User: How does an antibody grip a surface where carboxylates, which are costly to take out of water, lie among nonpolar side chains? The site is a mostly helical face of the TfoX N-terminal domain-containing protein from Mobilicoccus.

Target: MDTHDLFDRMASELAASGVVEETVDGARTLQVDGIPFARLAEGGAQVLLPEGSPARDEALALPSVTGTSGDWVALTDRDVSAWPTLLEQALAGVRR

Starting Fv: VH: EVQLVESGGGLIQPGGSLRLSCAASGFTISDHFMSWVRQAPGKGLEWVSIISIGGKTRYADSVKGRFTISRDISKNTLYLQMNSLRAEDTAVYYCASKKGFTSFDYWGQGTLVTVSS VL: DIVMTQSPSSVSASVGDRVTITCRASQGVHNFFAWYQQKPGKAPRLLIYAITKLQSGVPSRFSGSGSGTDFTLTISSLQPEDFATYYCQQSFSYPFTFGPGTKVEIK

Folding the sequences together gives this model.
């Protein structure tokens, strides 16, 4: 699945949960209540996964991880099939 | 064939210590999340602790500060160091494993820990 | 902590019956949800993960459904080897938590 098609699908599926997509600094960004939780990047994504969450622990085990910055985890598109799960976890974490 | 074999259980007085071992075969433990799950006699399952593929550890609140999960990758063995044992720690302790984004698909047979005066 | 509840606490059924077990989470757990079977004196066995995905080697008479906070395990035609206790489990948030179990007894 194309990463842009995935973001299109996720933005549509999560809209009922209040998720809005905006382009921020050239990157497609998902946010809820004005809080960004996912960014599409060239060849990958950044996902907001707070310390202490199982999803962060699982994401950091993926071979596609390139690094972290605070609560953000950077991934290549090698593991795109995991992104829907990670995005749902990120959304749930923001809404806490 | 994947196999997990726990050992080190027994009878201990309150305040005592035990170390449980879980010897794994058929896979490399550093490729899996490794966990301890316990079951008090006649009761349900309770998650105790997990160590991630990258080595991060998490604990149930009831055991934090008393139990330490660890692994020796060269021996393909998971450990649970249990200190300051209490009667409520009496249970069968299971070793379990999972890959990321799945659930615990391999379990050992369990080892019984009894904490009583 | 996410509290998991199950109903019924026990059920007696005949071979060939359809058995339904429900699990409710105190908050949404998305697809971080599994069902386990445990026979007396044995370790738990994973049946279903990610709500609906059947674990390898598990008979197709087992199925899972649900979403959000409400989940169902169904045994379409109960067999004598299915007497056991069934546990649901969430892995969305630490601590991981299990339901209290549903005991299935064969008449």
């Amino acid at each position: 699945m194309d990463t842009h098609d995935l973001f299109d699908r996720m933005a549509s599926e999560l809209a009922a949960s209040g998720v809005v997509e905006e382009t921020v600094d050239g990157a497609r960004t998902l946010q809820v209540d004005g809080i960004p939780f996912a960014r599409l990047a060239e060849g990958g994504a950044q996902v907001l996964l707070p310390e202490g969450s199982p999803a962060r622990d699982e994401a950091l085990a993926l071979p596609s991880v390139t690094g972290t910055s605070g609560d953000w985890v950077a991934l290549t598109d090698r593991d795109v099939s995991a992104w829907p799960t990670l995005l749902e976890q990120a959304l749930a974490g923001v809404r806490r | 064939e994947v196999q997990l074999v726990e050992s080190g259980g027994g009878l201990i007085q309150p305040g005592g210590s035990l170390r449980l071992s879980c010897a794994a075969s058929g896979f490399t433990i550093s490729d899996h999340f490794m966990s301890w799950v316990r079951q008090a006699p006649g009761k349900g399952l309770e998650w105790v602790s997990i160590i991630s593929i990258g080595g991060k550890t998490r604990y149930a609140d009831s055991v934090k500060g008393r139990f330490t999960i660890s692994r020796d990758i060269s021996k393909n063995t998971l450990y649970l160091q249990m200190n300051s044992l209490r009667a409520e720690d009496t249970a069968v302790y299971y070793c379990a494993s999972k890959k990321g984004f799945t659930s615990f698909d391999y379990w050992g047979q369990g080892t019984l820990v009894t904490v009583s005066s | 902590d996410i509290v998991m509840t199950q109903s019924p606490s026990s059920v007696s059924a005949s071979v060939g019956d359809r058995v339904t077990i429900t699990c409710r989470a105190s908050q949404g757990v998305h697809n971080f949800f599994a069902w386990y079977q445990q026979k007396p004196g044995k370790a738990p066995r994973l049946l279903i993960y990610a709500i609906t995905k059947l674990q390898s080697g598990v008979p197709s008479r087992f199925s899972g459904s649900g979403s959000g906070t409400d989940f169902t395990l169904t045994i379409s035609s109960l067999q004598p080897e299915d007497f056991a206790t069934y546990y649901c489990q969430q892995s969305f948030s630490y601590p991981f938590t299990f339901g209290p179990g549903t005991k299935v007894e064969i008449k």

Expert: It has to balance burying surface against satisfying polar groups. Every structure and binding effect here is computed, not measured. H: and L: mark the antibody's heavy and light chains, target residues have no prefix, and numbering is sequential along each chain.

User: What does L:S91R do in the first trial?

Expert: L:S91, in CDR-L3, only grazes P54. The substitution is favored by the calculation and gives the current lead. Arginine forms a salt bridge with E58, probably because it reaches a carboxylate that serine cannot, and H:F101 gains contact with A59.

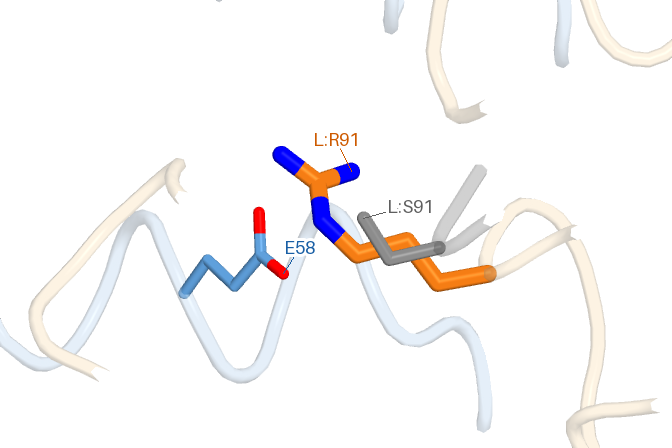
L:S91R beside E58, with the old side chain gray, the new one orange and the target blue. In every panel, a dashed line is a polar contact in that particular model; the text goes by what most predictions agree on, which may be fewer bonds.

User: And L:F32L/L:Y94F on top of that?

Expert: L:F32, in CDR-L1, rests against Q89, while L:Y94, in CDR-L3, lies on P54 and hydrogen-bonds to D57. The pair comes out behind in the prediction and is dropped. The Q89 and P54 contacts survive, but phenylalanine has no hydroxyl for D57. That may be the cost, though the smaller leucine could contribute.

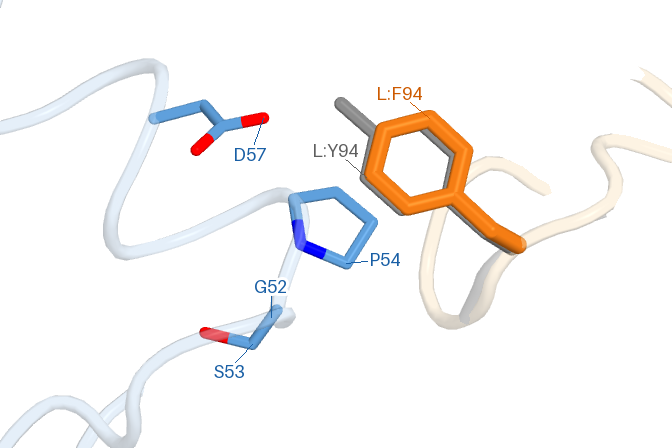
L:Y94F with G52, S53, P54 and D57.

User: What about H:R58H/L:F96T?

Expert: H:R58, in CDR-H2, touches G52 and pairs with D57; L:F96, in CDR-L3, sits against P54. The predicted effect is negative, so the current lead stands. Histidine hydrogen-bonds to D57, which H:S52 now touches too, but threonine makes no lasting contact. Losing the salt bridge, the ring against proline, or both could explain it.

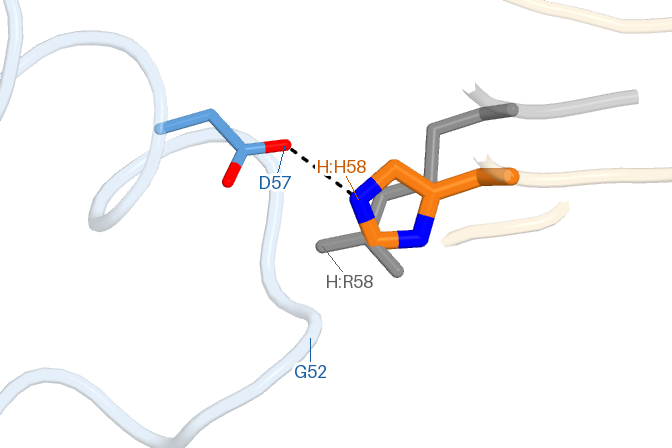
H:R58H with G52 and D57.

User: How does H:K98W fare?

Expert: H:K98, in CDR-H3, forms a salt bridge with E58. Tryptophan is strongly disfavored by the calculation and is not kept. No reliable binding geometry emerges, so it is only a guess that the bulky indole fits poorly beside E58.

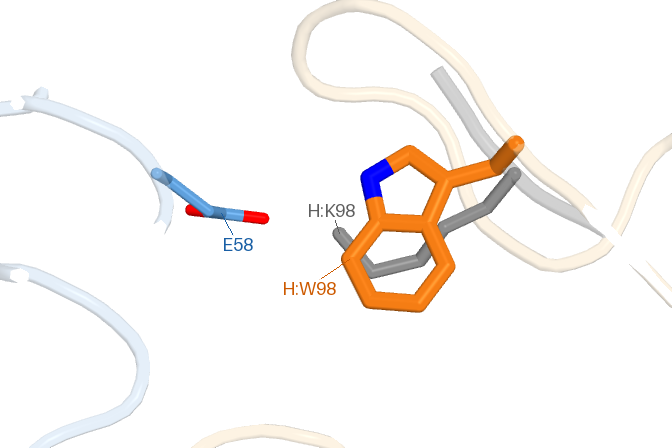
H:K98W beside E58.

User: And H:K98D?

Expert: The same lysine partner of E58 is replaced. This is computed to be highly unfavorable, and lysine stays. The complex cannot be modelled with confidence, but repulsion between aspartate and E58 is a plausible cause.

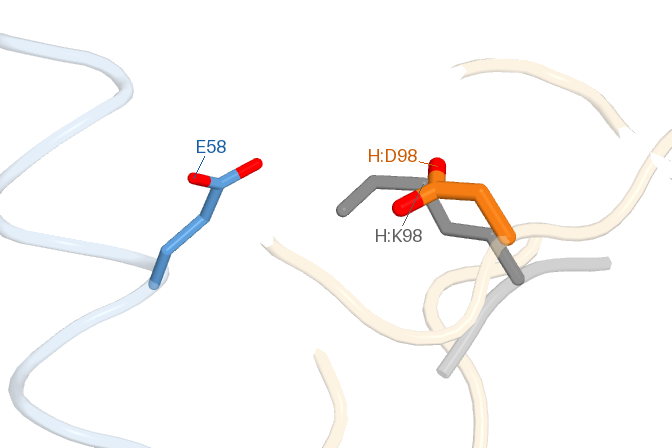
H:K98D beside E58.

User: What happens with H:F33E/H:R58T?

Expert: H:F33, in CDR-H1, lies across D57, E58 and A61, and H:R58 contacts G52 and D57. The variant comes out far behind in the prediction and is discarded, with its placement uncertain. Adding an acid while removing a base probably suits this acidic patch badly, though the two effects cannot be separated.

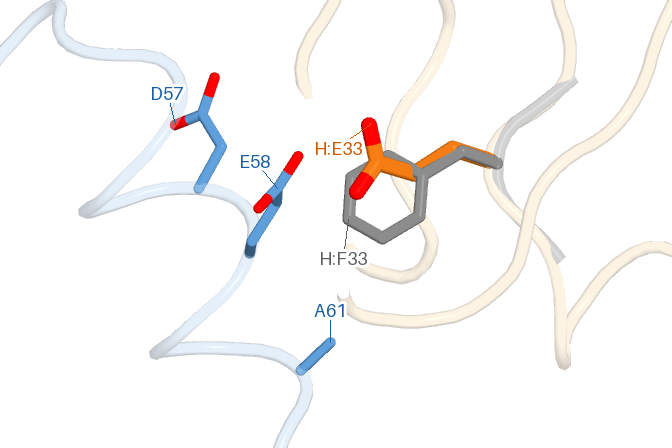
H:F33E, laid onto the earlier design's pose, with D57, E58 and A61.

User: What does L:Y94I do?

Expert: The tyrosine covers P54 and hydrogen-bonds to D57. Isoleucine is predicted to be very harmful and is rejected. There is no dependable structure to inspect, but a short, branched side chain offers neither a flat ring for the proline nor a hydroxyl for the acid.

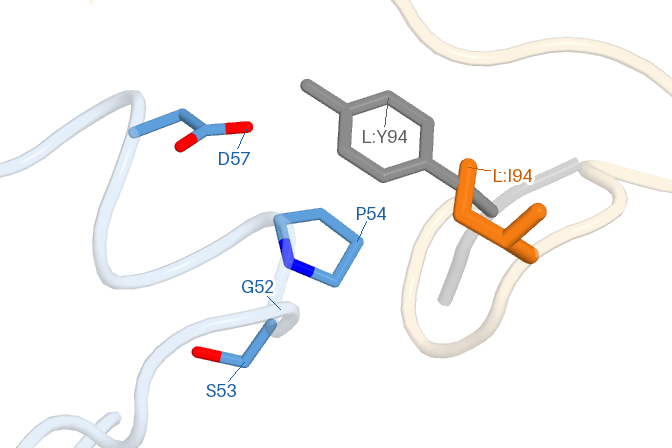
L:Y94I with G52, S53, P54 and D57.

User: How about L:H30G/L:S93W?

Expert: L:H30, in CDR-L1, touches A92, and L:S93, in CDR-L3, just brushes P54. The predicted effect is positive, and both join the current lead. Glycine has no stable contact, whereas tryptophan spreads over P50, G52, S53 and R96. H:R58 leaves G52 for the backbone and carboxylate of E51, H:F101 loses A59, and H:K56 sits near the like-charged R56. The broad indole contact is a likely benefit, but this trial does not isolate it.

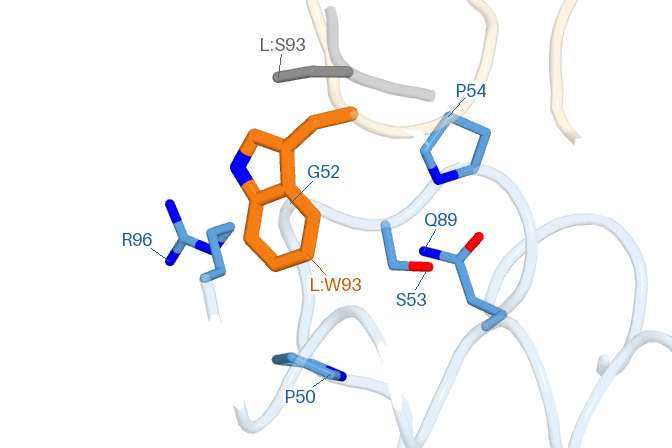
L:S93W with P50, G52, S53, P54, Q89 and R96.

User: And H:G100Y/L:W93L?

Expert: H:G100, in CDR-H3, hardly reaches E58, while L:W93 covers the patch just described. The prediction is essentially unchanged, so the current lead stays. Tyrosine hydrogen-bonds to the A61 backbone and touches A61 and L62, but leucine merely skims P54. H:F101 gains a backbone hydrogen bond to E58, H:F33 loses D57 and A61, and H:I53 loses A61. Gains and losses may cancel.

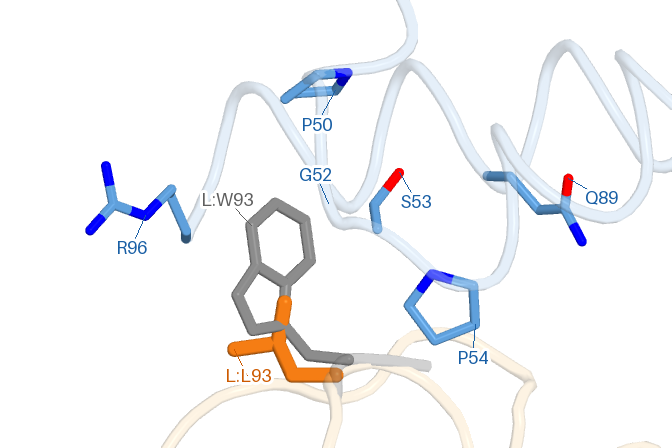
L:W93L with P50, G52, S53, P54, Q89 and R96.

User: What does H:F101Y change?

Expert: H:F101, in CDR-H3, nestles among E58, L62, A82, T85 and L86. Tyrosine is heavily disfavored by the calculation and is set aside. The ring loses T85 and L86, and H:R58 lets go of E51. This largely nonpolar pocket seems to accommodate an added hydroxyl poorly.

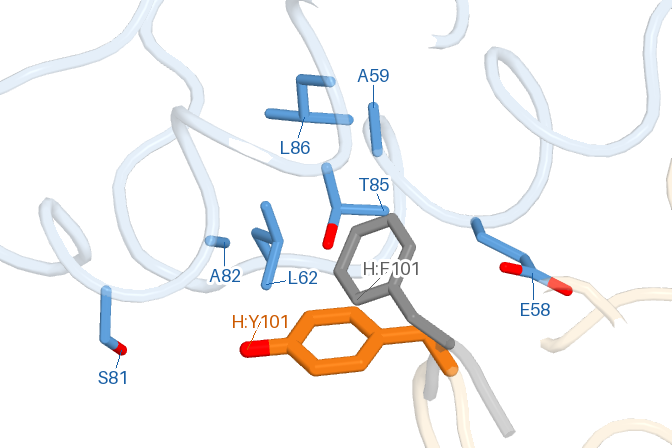
H:F101Y with target residues including E58, L62, A82, T85 and L86.

User: And H:F101G?

Expert: This removes the ring from that same pocket. It is predicted to be harmful, so phenylalanine remains. Glycine makes only a backbone hydrogen bond to E58, and H:F33 loses A61. The missing hydrophobic packing is the probable cost.

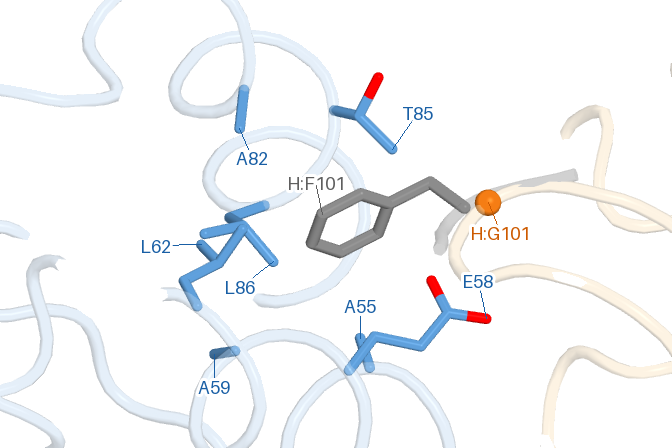
H:F101G with target residues including E58, L62, A82, T85 and L86.

User: What about H:K99Q/H:G100P?

Expert: In CDR-H3, H:K99 has no persistent target contact and H:G100 only grazes E58. The pair comes out far ahead in the prediction and enters the current lead. Glutamine still makes no lasting contact, and proline just brushes E58 and A61. Backbone hydrogen bonds appear from H:F101 to E58 and from L:N31 to Q89, and L:F32 reaches P54, while L:F92 loses Q89 and L:Y94 loses S53. The new residues' contacts do not explain so large a gain. Proline may stiffen the loop, but neither substitution is tested alone.

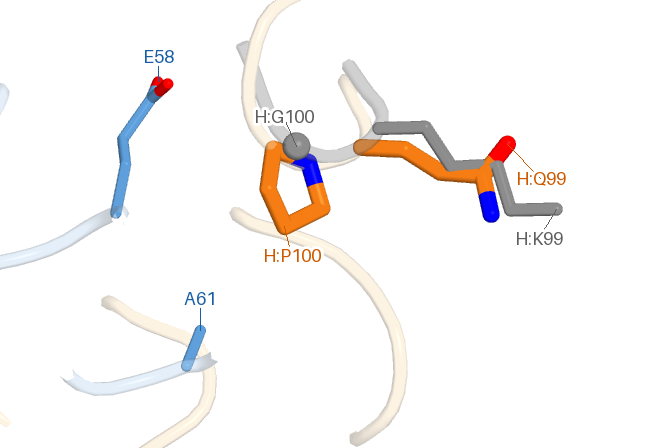
H:K99Q/H:G100P with E58 and A61.

User: How does H:K98Y fare?

Expert: The lysine still forms its salt bridge with E58. Tyrosine is computed to be favorable and is carried forward. It both hydrogen-bonds to E58 and lies against it; H:P100 also settles onto E58, while H:F33 loses A61. With L:R91 supplying a countercharge, a neutral donor that adds packing may serve better than lysine. Tryptophan and aspartate were tried before the neighboring loop residues changed, so context may matter too.

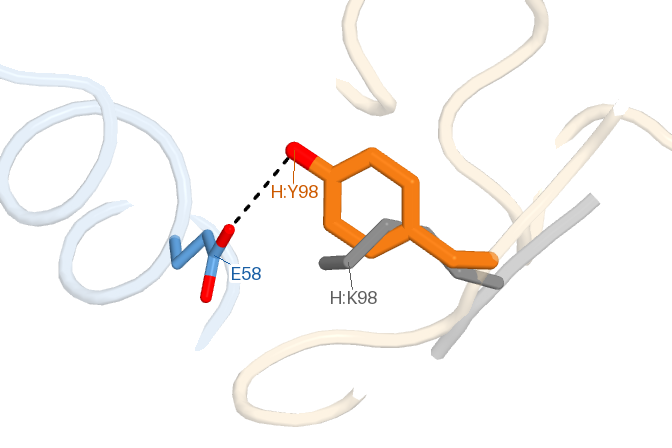
H:K98Y beside E58.

User: And L:W93V/L:Y94F?

Expert: L:W93 covers P50, G52, S53 and R96. L:Y94 touches G52 and P54, with a main-chain hydrogen bond to G52 and a side-chain one to D57. The predicted effect is strongly negative, and neither is kept. Valine retains only R96, phenylalanine only P54; H:R58 shifts from E51 to G52, and L:F32 loses T85. Less coverage and fewer hydrogen bonds probably loosen the hold on this target loop.

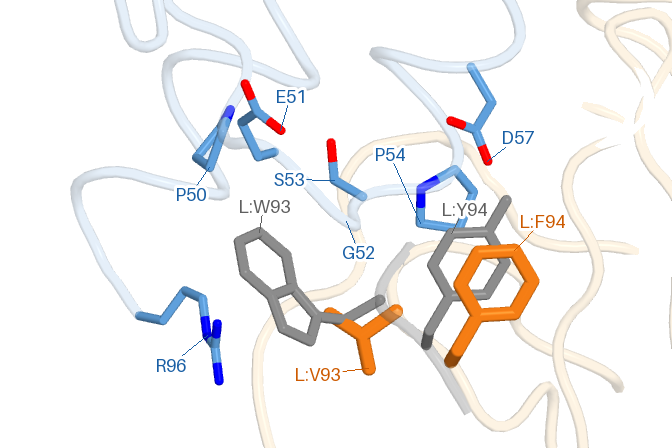
L:W93V/L:Y94F with P50, E51, G52, S53, P54, D57 and R96.

User: What does H:F101G do in the current lead?

Expert: The ring contacts E58, L62, A82, T85 and L86, and the backbone hydrogen-bonds to E58. Here glycine is predicted to be very harmful and is rejected. Only its backbone bond survives. H:R58 loses E51 and L:N31 loses Q89, although L:Q27 gains a hydrogen bond to R96. The altered loop apparently still depends on a filled pocket.

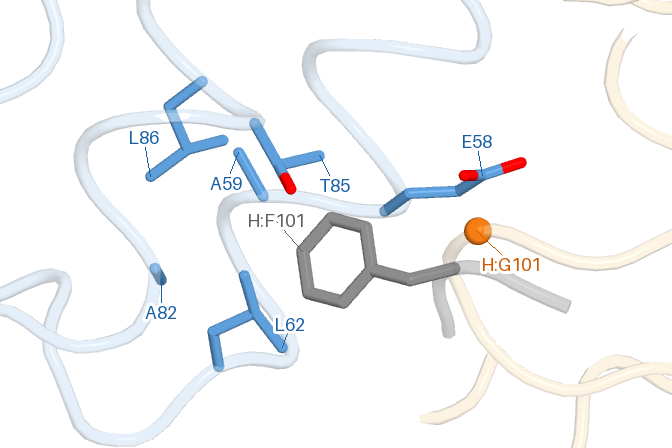
H:F101G with E58, A59, L62, A82, T85 and L86.

User: Which design is best overall?

Expert: It carries H:K98Y/H:K99Q/H:G100P/L:H30G/L:S91R/L:S93W and comes out far ahead of the start in the prediction, with a confidently modelled interface.

Final Fv: VH: EVQLVESGGGLIQPGGSLRLSCAASGFTISDHFMSWVRQAPGKGLEWVSIISIGGKTRYADSVKGRFTISRDISKNTLYLQMNSLRAEDTAVYYCASYQPFTSFDYWGQGTLVTVSS VL: DIVMTQSPSSVSASVGDRVTITCRASQGVGNFFAWYQQKPGKAPRLLIYAITKLQSGVPSRFSGSGSGTDFTLTISSLQPEDFATYYCQQRFWYPFTFGPGTKVEIK

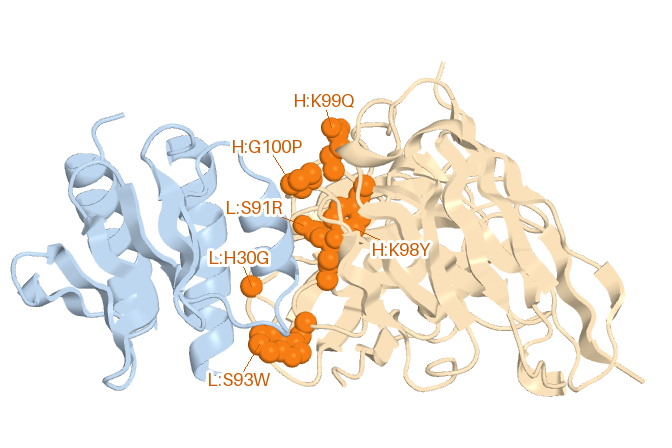
The whole final complex, with the target pale blue, the binder pale orange and side chains that differ from the start as orange spheres.

User: So what does this target want from a binder?

Expert: The predictions favor cations and hydrogen-bond donors around its acids: L:R91 and H:Y98 at E58, H:K56 and H:R58 at E51 and D57, and L:Y94 at D57. They favor phenylalanine at H:101 for the pocket by L62 and L86, and aromatic side chains at L:32, L:93, L:94 and L:96 over the stretch from P50 to P54. Of those four, only L:94 is tested alone. H:Q99 and H:P100 are favored as a pair, perhaps for loop shape.

They disfavor acids facing D57 and E58, tyrosine or glycine at H:101, and replacing L:Y94. Tryptophan at H:98 is also disfavored, at least in the original loop.